Client: How does a binder cover an exposed hydrophobic patch while also satisfying the charged and polar groups around it? That is the problem at this site on the DNA repair protein RadC from Eubacteriales.

The target, possibly one domain of the protein, is: MRITKYRTELDTNRHNVLVKESAVNYACDSLNNPAAIATMFNSVFGLNRMAEEYVYMLSFSTAFKVLGAFEISHGSIRASLISPREIFIRLLLSGAASFVICHNHPSGICIPSGEDISMTKRLKKCADLMGVQFTDHIIMGDSYYSFQEHKLL

The starting minibinder, 91 residues long, is: NKDLLDGYKKHKELVQEFAKVFDKLAELDDDDDEEEIEKLLQKLKVIVKSARENSFKYFGIDPKKAEQIRKKLYKKFKNSKKVKELLKFLN

Co-folded model of the target and the binder:
């Protein structure tokens, strides 16, 4: 499948647009489970090797196709500070029906923090209100943790 | 070609309207502005629905066809562990 990474920019009319940053061909038939998504993020983006905390989003069509990958934040910005505004702009621009959030813990410990749980609950409420499906939150460390697999999403 | 360009321009305008309404909502106080908050939330829902319907037109994926495909997969493979996991994961 084709994995395309996008960023957002303002055009000359100050409208949000998606700009392609990179694209790779990834040898996988589907990203239909947390382990497959975790393996893709580690292989394509090296998420489990990042020295700082990164937050990515993966968006999907109603036909279960991957539409795009998006870096939402990196560095000292915690996942609890992620604005739903930026997430939903990217979802709308890509025509997404559903999405997954992925981030790493540089410590290697993939158990969610209280802040991770709180952010996940807030984002789920926003997604439900907007009618866009938030399907999973996946944390990368030495292994992975899926909120969906632990019935927290 | 011309219709695709006009549709893309309209889609960007819908996303920009979403951003403006969201910013206005973020400025309101939950305790003091409950009626206006509900009005703006309903407006966001309408904008999101409109943007998704418009984007399917220009991204070549009919939402009714996609739902029919999902229903066919569910009926054909409803006892399949892999299909059940997929449907749970995506829902």
């Amino acid at each position: 499948m084709r994995i395309t990474k996008y960023r957002t920019e303002l055009d000359t009319n100050r409208h949000n647009v998606l700009v392609k940053e990179s694209a790779v061909n990834y040898a996988c038939d589907s990203l239909n489970n947390p382990a497959a998504i975790a393996t893709m993020f580690n292989s394509v983006f090296g998420l489990n090797r990042m020295a700082e905390e990164y937050v990515y989003m993966l968006s999907f069509s109603t036909a279960f196709k991957v539409l795009g990958a998006f870096e939402i934040s990196h560095g000292s910005i915690r996942a609890s500070l992620i604005s739903p505004r930026e997430i939903f702009i990217r979802l709308l621009l890509s025509g997404a029906a559903s999405f997954v959030i992925c981030h790493n813990h540089p410590s290697g410990i993939c158990i969610p923090s209280g802040e991770d749980i709180s952010m996940t609950k807030r984002l789920k409420k926003c997604a439900d209100l907007m009618g866009v499906q938030f399907t999973d939150h996946i944390i990368m460390g030495d292994s992975y943790y899926s909120f969906q697999e632990h019935k927290l999403l | 070609n011309k219709d695709l360009l006009d549709g893309y321009k309209k889609h960007k305008e819908l996303v920009q309207e979403f951003a403006k309404v969201f910013d206005k909502l973020a400025e309101l106080d939950d305790d003091d502005d409950e009626e206006e908050i509900e009005k703006l939330l309903q407006k966001l829902k309408v904008i999101v629905k409109s943007a998704r319907e418009n984007s399917f037109k220009y991204f070549g994926i009919d939402p009714k066809k996609a739902e029919q495909i999902r229903k066919k997969l569910y009926k054909k493979f409803k006892n399949s562990k892999k299909v059940k996991e997929l449907l749970k994961f995506l829902n």

Consultant: Every structure and outcome here is a computer prediction, with binding judged by a model's rating of the interface rather than measured. At the start, binder Val15, Phe18, Leu44 and Val48 cover target Phe88, Ile89, Leu92, Leu93 and Met130. Around that patch, binder Lys12 pairs with target Asp11, and binder Asp23 with target Arg85.

Client: In the binder's first helix, what about methionine in place of Ala19 and glutamate in place of Asp23?

Consultant: That variant ranks far worse, with no reliable pose. Binder Ala19 only grazes target Arg85 and Ile89, beside the Asp23 salt bridge. Longer side chains may crowd this spot, though either mutation could be responsible.

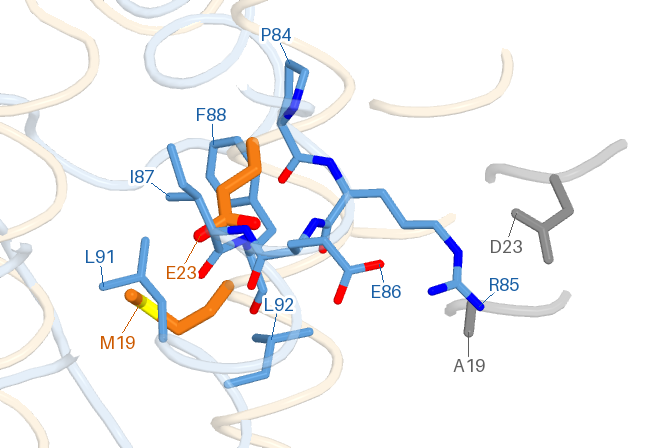
Met19 and Glu23 are overlaid on the earlier pose near target Arg85 and Phe88, with old side chains gray, new ones orange and target residues blue. Dashes in these pictures mark polar contacts in a single prediction; only those that persist from model to model count as bonds in the text.

Client: And phenylalanine in place of Ala51, in the second helix?

Consultant: It is far inferior by the score, and the model cannot place the binder confidently. The alanine lightly touches target Leu92, so an aromatic ring probably lacks room. The starting design remains the current lead.

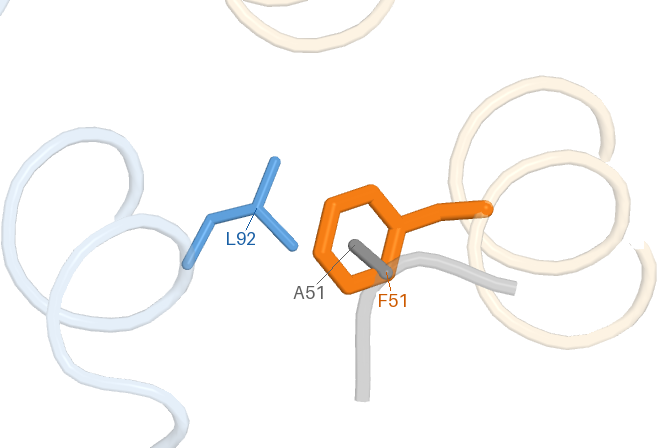
Phenylalanine replaces binder Ala51 beside target Leu92.

Client: What does aspartate in place of Ile61 do, in the loop after that helix?

Consultant: It ranks better and is carried forward. Isoleucine hardly reaches target Thr62, whereas aspartate hydrogen-bonds to target Ser61 and Thr62 and to the backbone of Thr62 and Ala63. A carboxylate plausibly suits this loop's hydroxyls and amides. The pose also shifts: binder Pro63 meets target Lys65, binder Glu85 bonds to target Thr12, and binder Gln16 loses its bond to target Asn16.

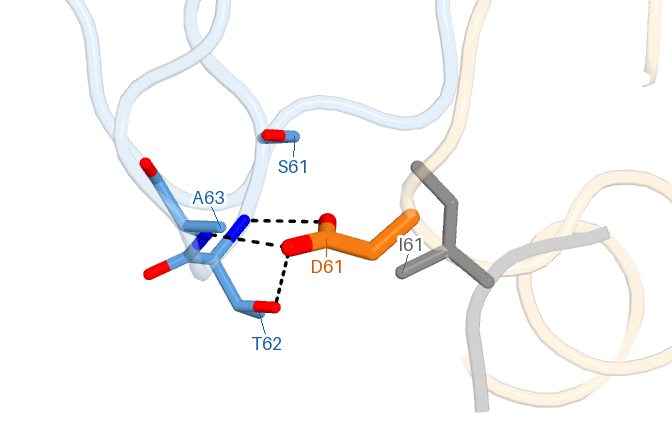
Aspartate replaces binder Ile61 near target Ser61, Thr62 and Ala63.

Client: How about tryptophan in place of Lys12, in the first helix?

Consultant: The modelled interaction gets weaker, so lysine stays. The ring rests on target His15 but gives up the salt bridge to target Asp11 and packing on target Val17. Binder Glu85 also loses its hydrogen bond. The new contact apparently cannot repay those combined losses.

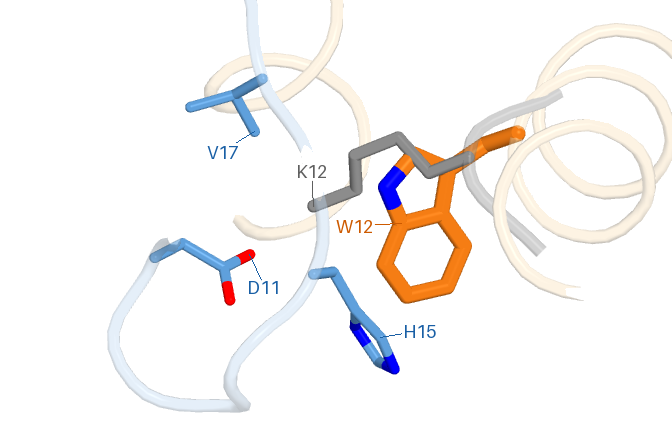
Tryptophan replaces binder Lys12 near target Asp11, His15 and Val17.

Client: Suppose we put arginine in place of Asp23 and, in the loop, glycine in place of Asp61 and phenylalanine in place of Asp62?

Consultant: That is computed to be highly unfavorable, leaving no trustworthy pose. Arginine would face the like charge of target Arg85, glycine removes the loop's hydrogen-bonding carboxylate, and phenylalanine adds bulk near target Lys65. Any of these could contribute.

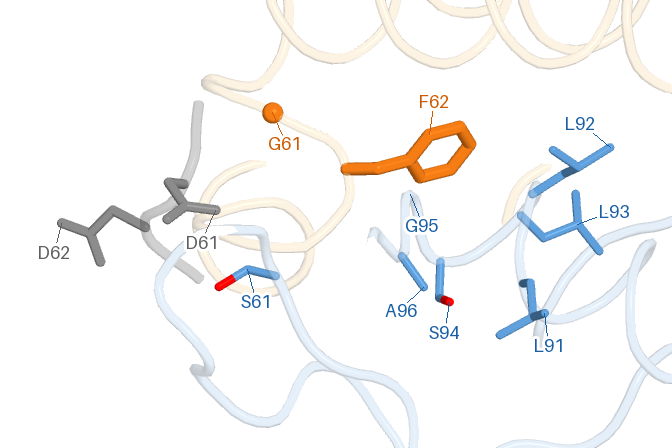
Binder Gly61 and Phe62 are overlaid on the earlier pose, with target Ser61 and Leu91 through Ala96.

Client: What about isoleucine in place of Leu41, in the second helix, with lysine in place of Ser80, in the fourth?

Consultant: The pair is superior by the score and becomes the current lead. Local contacts do not explain why: isoleucine touches target Leu129 less than leucine does, and position 80 has no lasting target contact either way. Elsewhere, binder Glu67 gains a salt bridge to target Arg2 and a hydrogen bond to target Thr4, while binder Phe18 leaves target Met130.

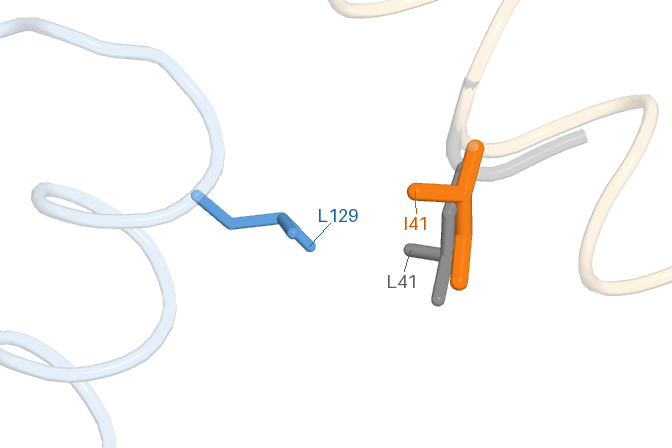
Isoleucine replaces binder Leu41 beside target Leu129.

Client: And asparagine in place of Gln16, in the first helix, with leucine in place of Lys45, in the second?

Consultant: This variant ranks far worse. The positions still lie against target His15 and Leu129, respectively, but the pose moves and binder Glu67 loses its links to target Arg2, Thr4 and Lys20. That loss may outweigh binder Phe18 regaining target Met130, though neither mutation can be singled out.

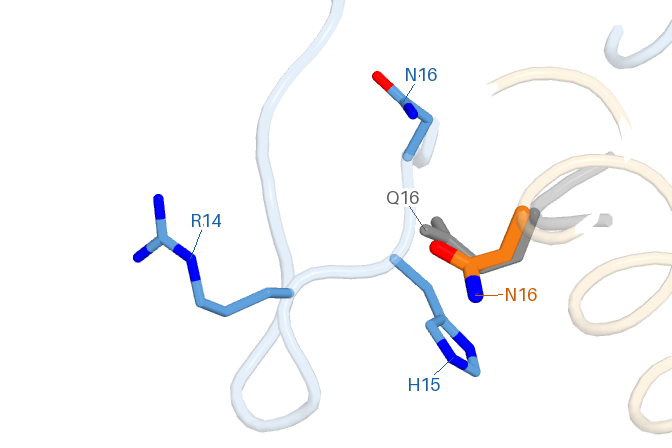
Asparagine replaces binder Gln16 near target Arg14, His15 and Asn16.

Client: What happens with isoleucine in place of Arg52, in the second helix?

Consultant: It is computed to be unfavorable. Arginine hydrogen-bonds to the backbone of target Gly131, which a hydrocarbon side chain cannot do. The binder shifts, its Ser55 bonding to the backbone of target Gly95 while its Glu67 loses its polar links. Arginine may therefore help set the orientation.

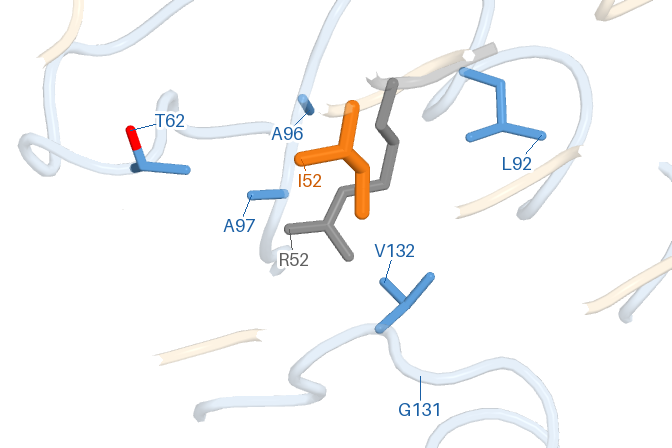
Isoleucine replaces binder Arg52 near target Ala96, Ala97 and Gly131.

Client: And tryptophan in place of Phe22, in the first helix?

Consultant: The modelled interaction gets stronger, and tryptophan is kept. It retains target Pro84 and Arg85 as partners and also reaches target Phe88, so the larger ring probably covers more of the hydrophobic patch. Binder Asp23 stops packing against target Arg85 but keeps the salt bridge.

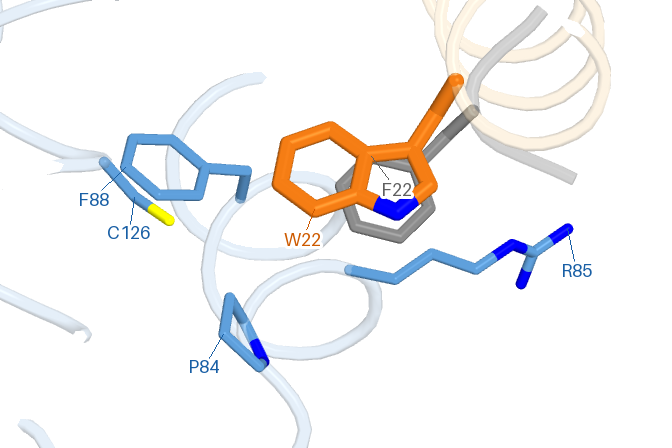
Tryptophan replaces binder Phe22 near target Pro84, Arg85 and Phe88.

Client: What about glutamine in place of Ala19, plus arginine in place of Lys64 and threonine in place of Glu67 in the third helix?

Consultant: Together they rank worse. Glutamine adds hydrogen bonds to target Asn16 and Arg85, but position 64 loses touch with target Arg2. Threonine merely brushes target Tyr6, forfeiting glutamate's links to target Arg2, Thr4 and Lys20. The losses seem to outweigh the gains.

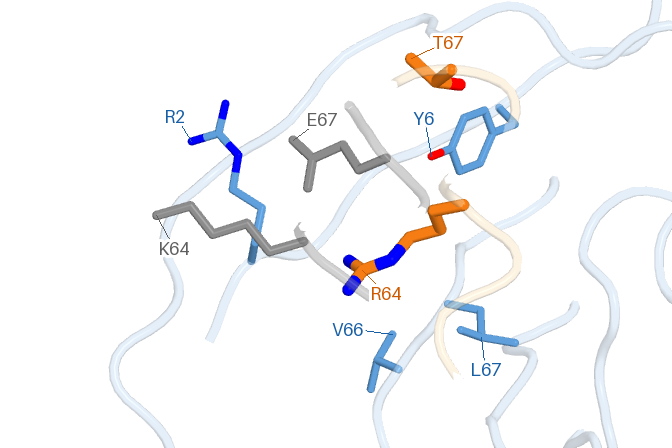
Binder Thr67 and Arg64 appear with target Arg2 and Tyr6, the old binder overlaid on the new pose.

Client: What does methionine in place of Glu67 do alone?

Consultant: It is inferior by the score. Methionine settles against target Tyr6, Leu18 and Ser94, but the salt bridges and hydrogen bond are gone. This suggests that a negative charge between target Arg2 and Lys20 is worth more than the new packing.

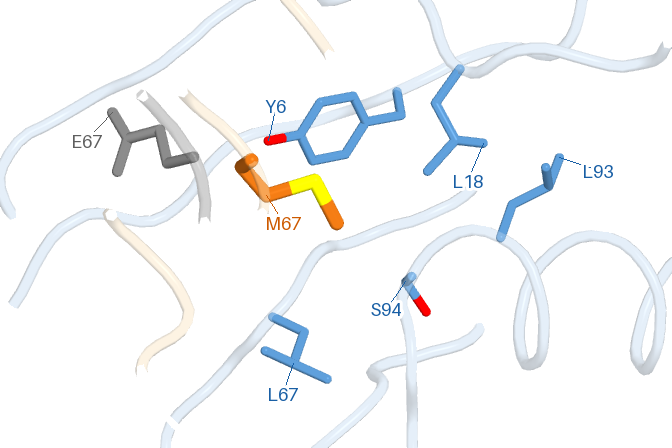
Methionine replaces binder Glu67 near target Tyr6, Leu18 and Ser94, the old binder overlaid on the new pose.

Client: And valine in place of Asp23?

Consultant: That ranks worse. Valine only skims target Arg85 and cannot pair with its charge. With position 23 changed on its own, the lost salt bridge is the likeliest cause.

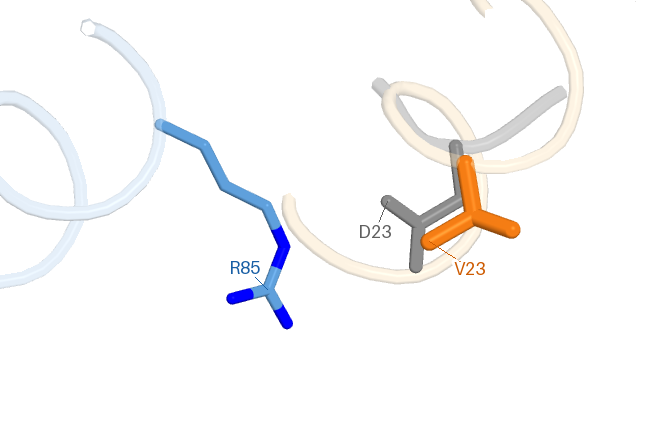
Valine replaces binder Asp23 beside target Arg85.

Client: How does serine in place of Arg70 fare, in the third helix?

Consultant: The modelled interaction weakens. Arginine lies along target Tyr6 and Leu18 and bonds to the backbone of target Leu93, and serine seems too short for either job. The pose shifts, breaking hydrogen bonds from binder Glu67 to target Thr4 and from binder Tyr74 to target Glu9.

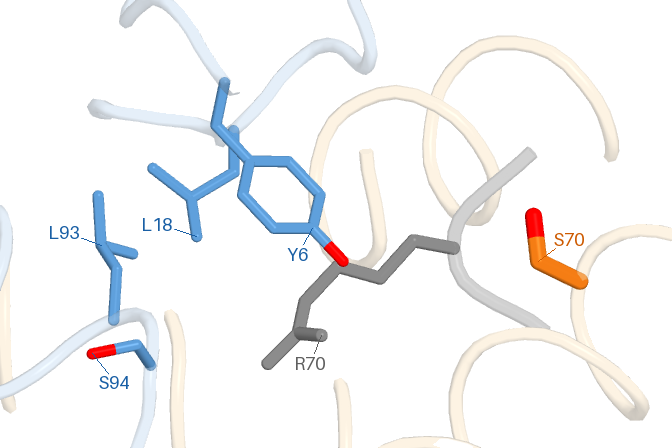
Serine replaces binder Arg70 near target Tyr6, Leu18 and Leu93.

Client: One turn along, what about alanine in place of Tyr74?

Consultant: It is computed to be unfavorable. Tyrosine bonds to target Glu9 and covers target Val17 and Val19, while alanine holds no steady contact. The binder also shifts, its Trp22 leaving target Phe88 and its Glu67 losing bonds to target Arg2 and Thr4, so tyrosine may brace the wider interface.

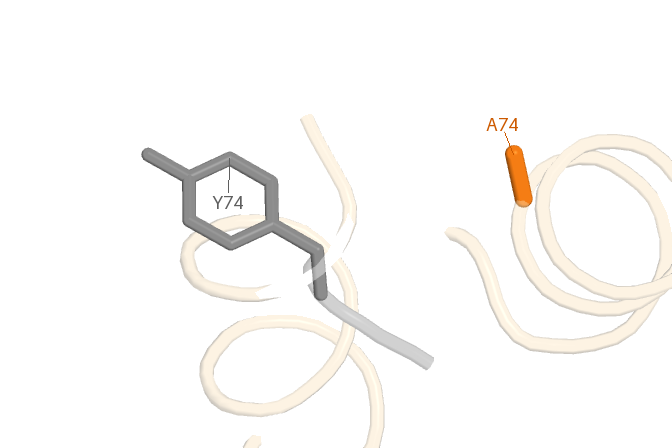
Alanine replaces binder Tyr74, with the old binder overlaid on the new pose and no target residue near enough to draw.

Client: Suppose we combine asparagine in place of His11 and isoleucine in place of Lys12, in the first helix, with glutamate in place of Lys71, in the third?

Consultant: That variant ranks better and becomes the current lead. Asparagine keeps the bond to the backbone of target Leu92 but loses that to Leu93. Isoleucine gives up the salt bridge to target Asp11 yet, unlike tryptophan, keeps both target His15 and Val17. Glutamate forms a salt bridge with target Lys20 from a previously unengaged position, and binder Phe77 now meets target Asp11. The new charge pair may offset the lost one, but the credit cannot be divided.

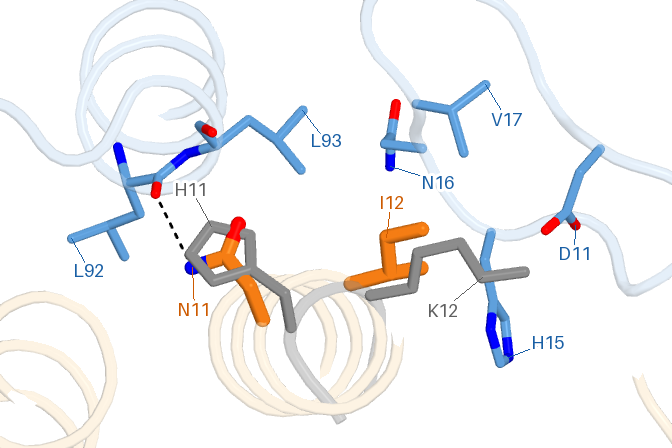
Asparagine and isoleucine replace binder His11 and Lys12 near target Asp11, His15, Val17 and Leu92.

Client: On that design, what about aspartate in place of Phe56, in the second helix, with methionine in place of Glu67?

Consultant: It is inferior by the score. Position 56 goes from no stable contact to grazing target Thr62, while methionine again sacrifices the salt bridges to target Arg2 and Lys20. Binder Tyr74 also loses target Glu9. This agrees with the result for methionine alone, although aspartate may contribute.

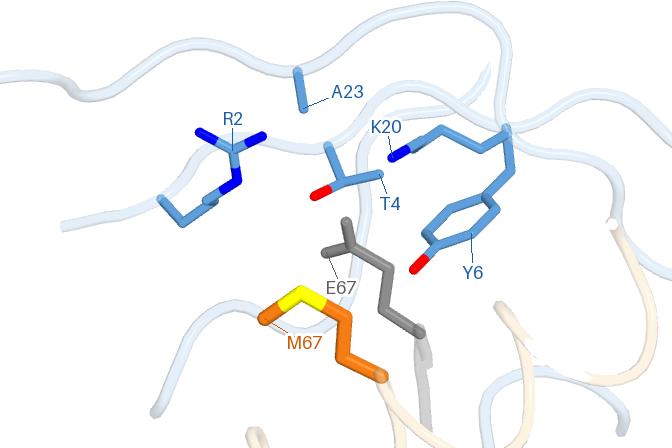
Methionine replaces binder Glu67 near target Arg2, Thr4, Tyr6 and Lys20.

Client: Which design is best overall, and what does this target want?

Consultant: The best carries Asn11, Ile12, Trp22, Ile41, Asp61, Glu71 and Lys80. It ranks far better than the start and has a confidently predicted interface.

Its sequence is: NKDLLDGYKKNIELVQEFAKVWDKLAELDDDDDEEEIEKLIQKLKVIVKSARENSFKYFGDDPKKAEQIREKLYKKFKNKKKVKELLKFLN

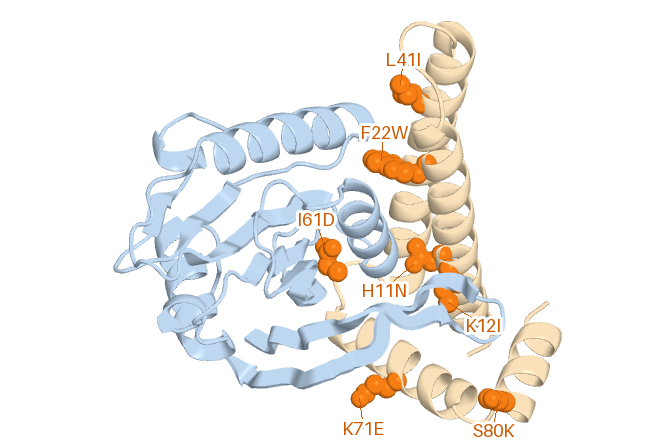
The final complex shows the target in pale blue and the binder in pale orange, with side chains that differ from the start as orange spheres.

Consultant: The predictions favor a hydrophobic center, with binder Val15, Phe18, Leu44 and Val48 over the patch around target Leu92 and Met130, and a large aromatic at position 22 against target Pro84 and Arg85.

Around it, they favor well-placed acids: binder Asp23 for target Arg85, binder Asp61 for the target's Ser61 loop, and binder Glu67 for target Arg2, Thr4 and Lys20. Binder Glu71 and Ile12 fit too, though they are supported only as part of a combination. Long side chains that both pack and hydrogen-bond are preferred at binder Arg52, Arg70 and Tyr74.

They disfavor shortening those side chains, removing the acid at 23 or 67, and placing bulky rings at 12 or 51. Enlarging position 19 is also suspect, though it never changes alone. Several unfavorable variants disturb distant contacts, so each mutation is best judged across the whole interface.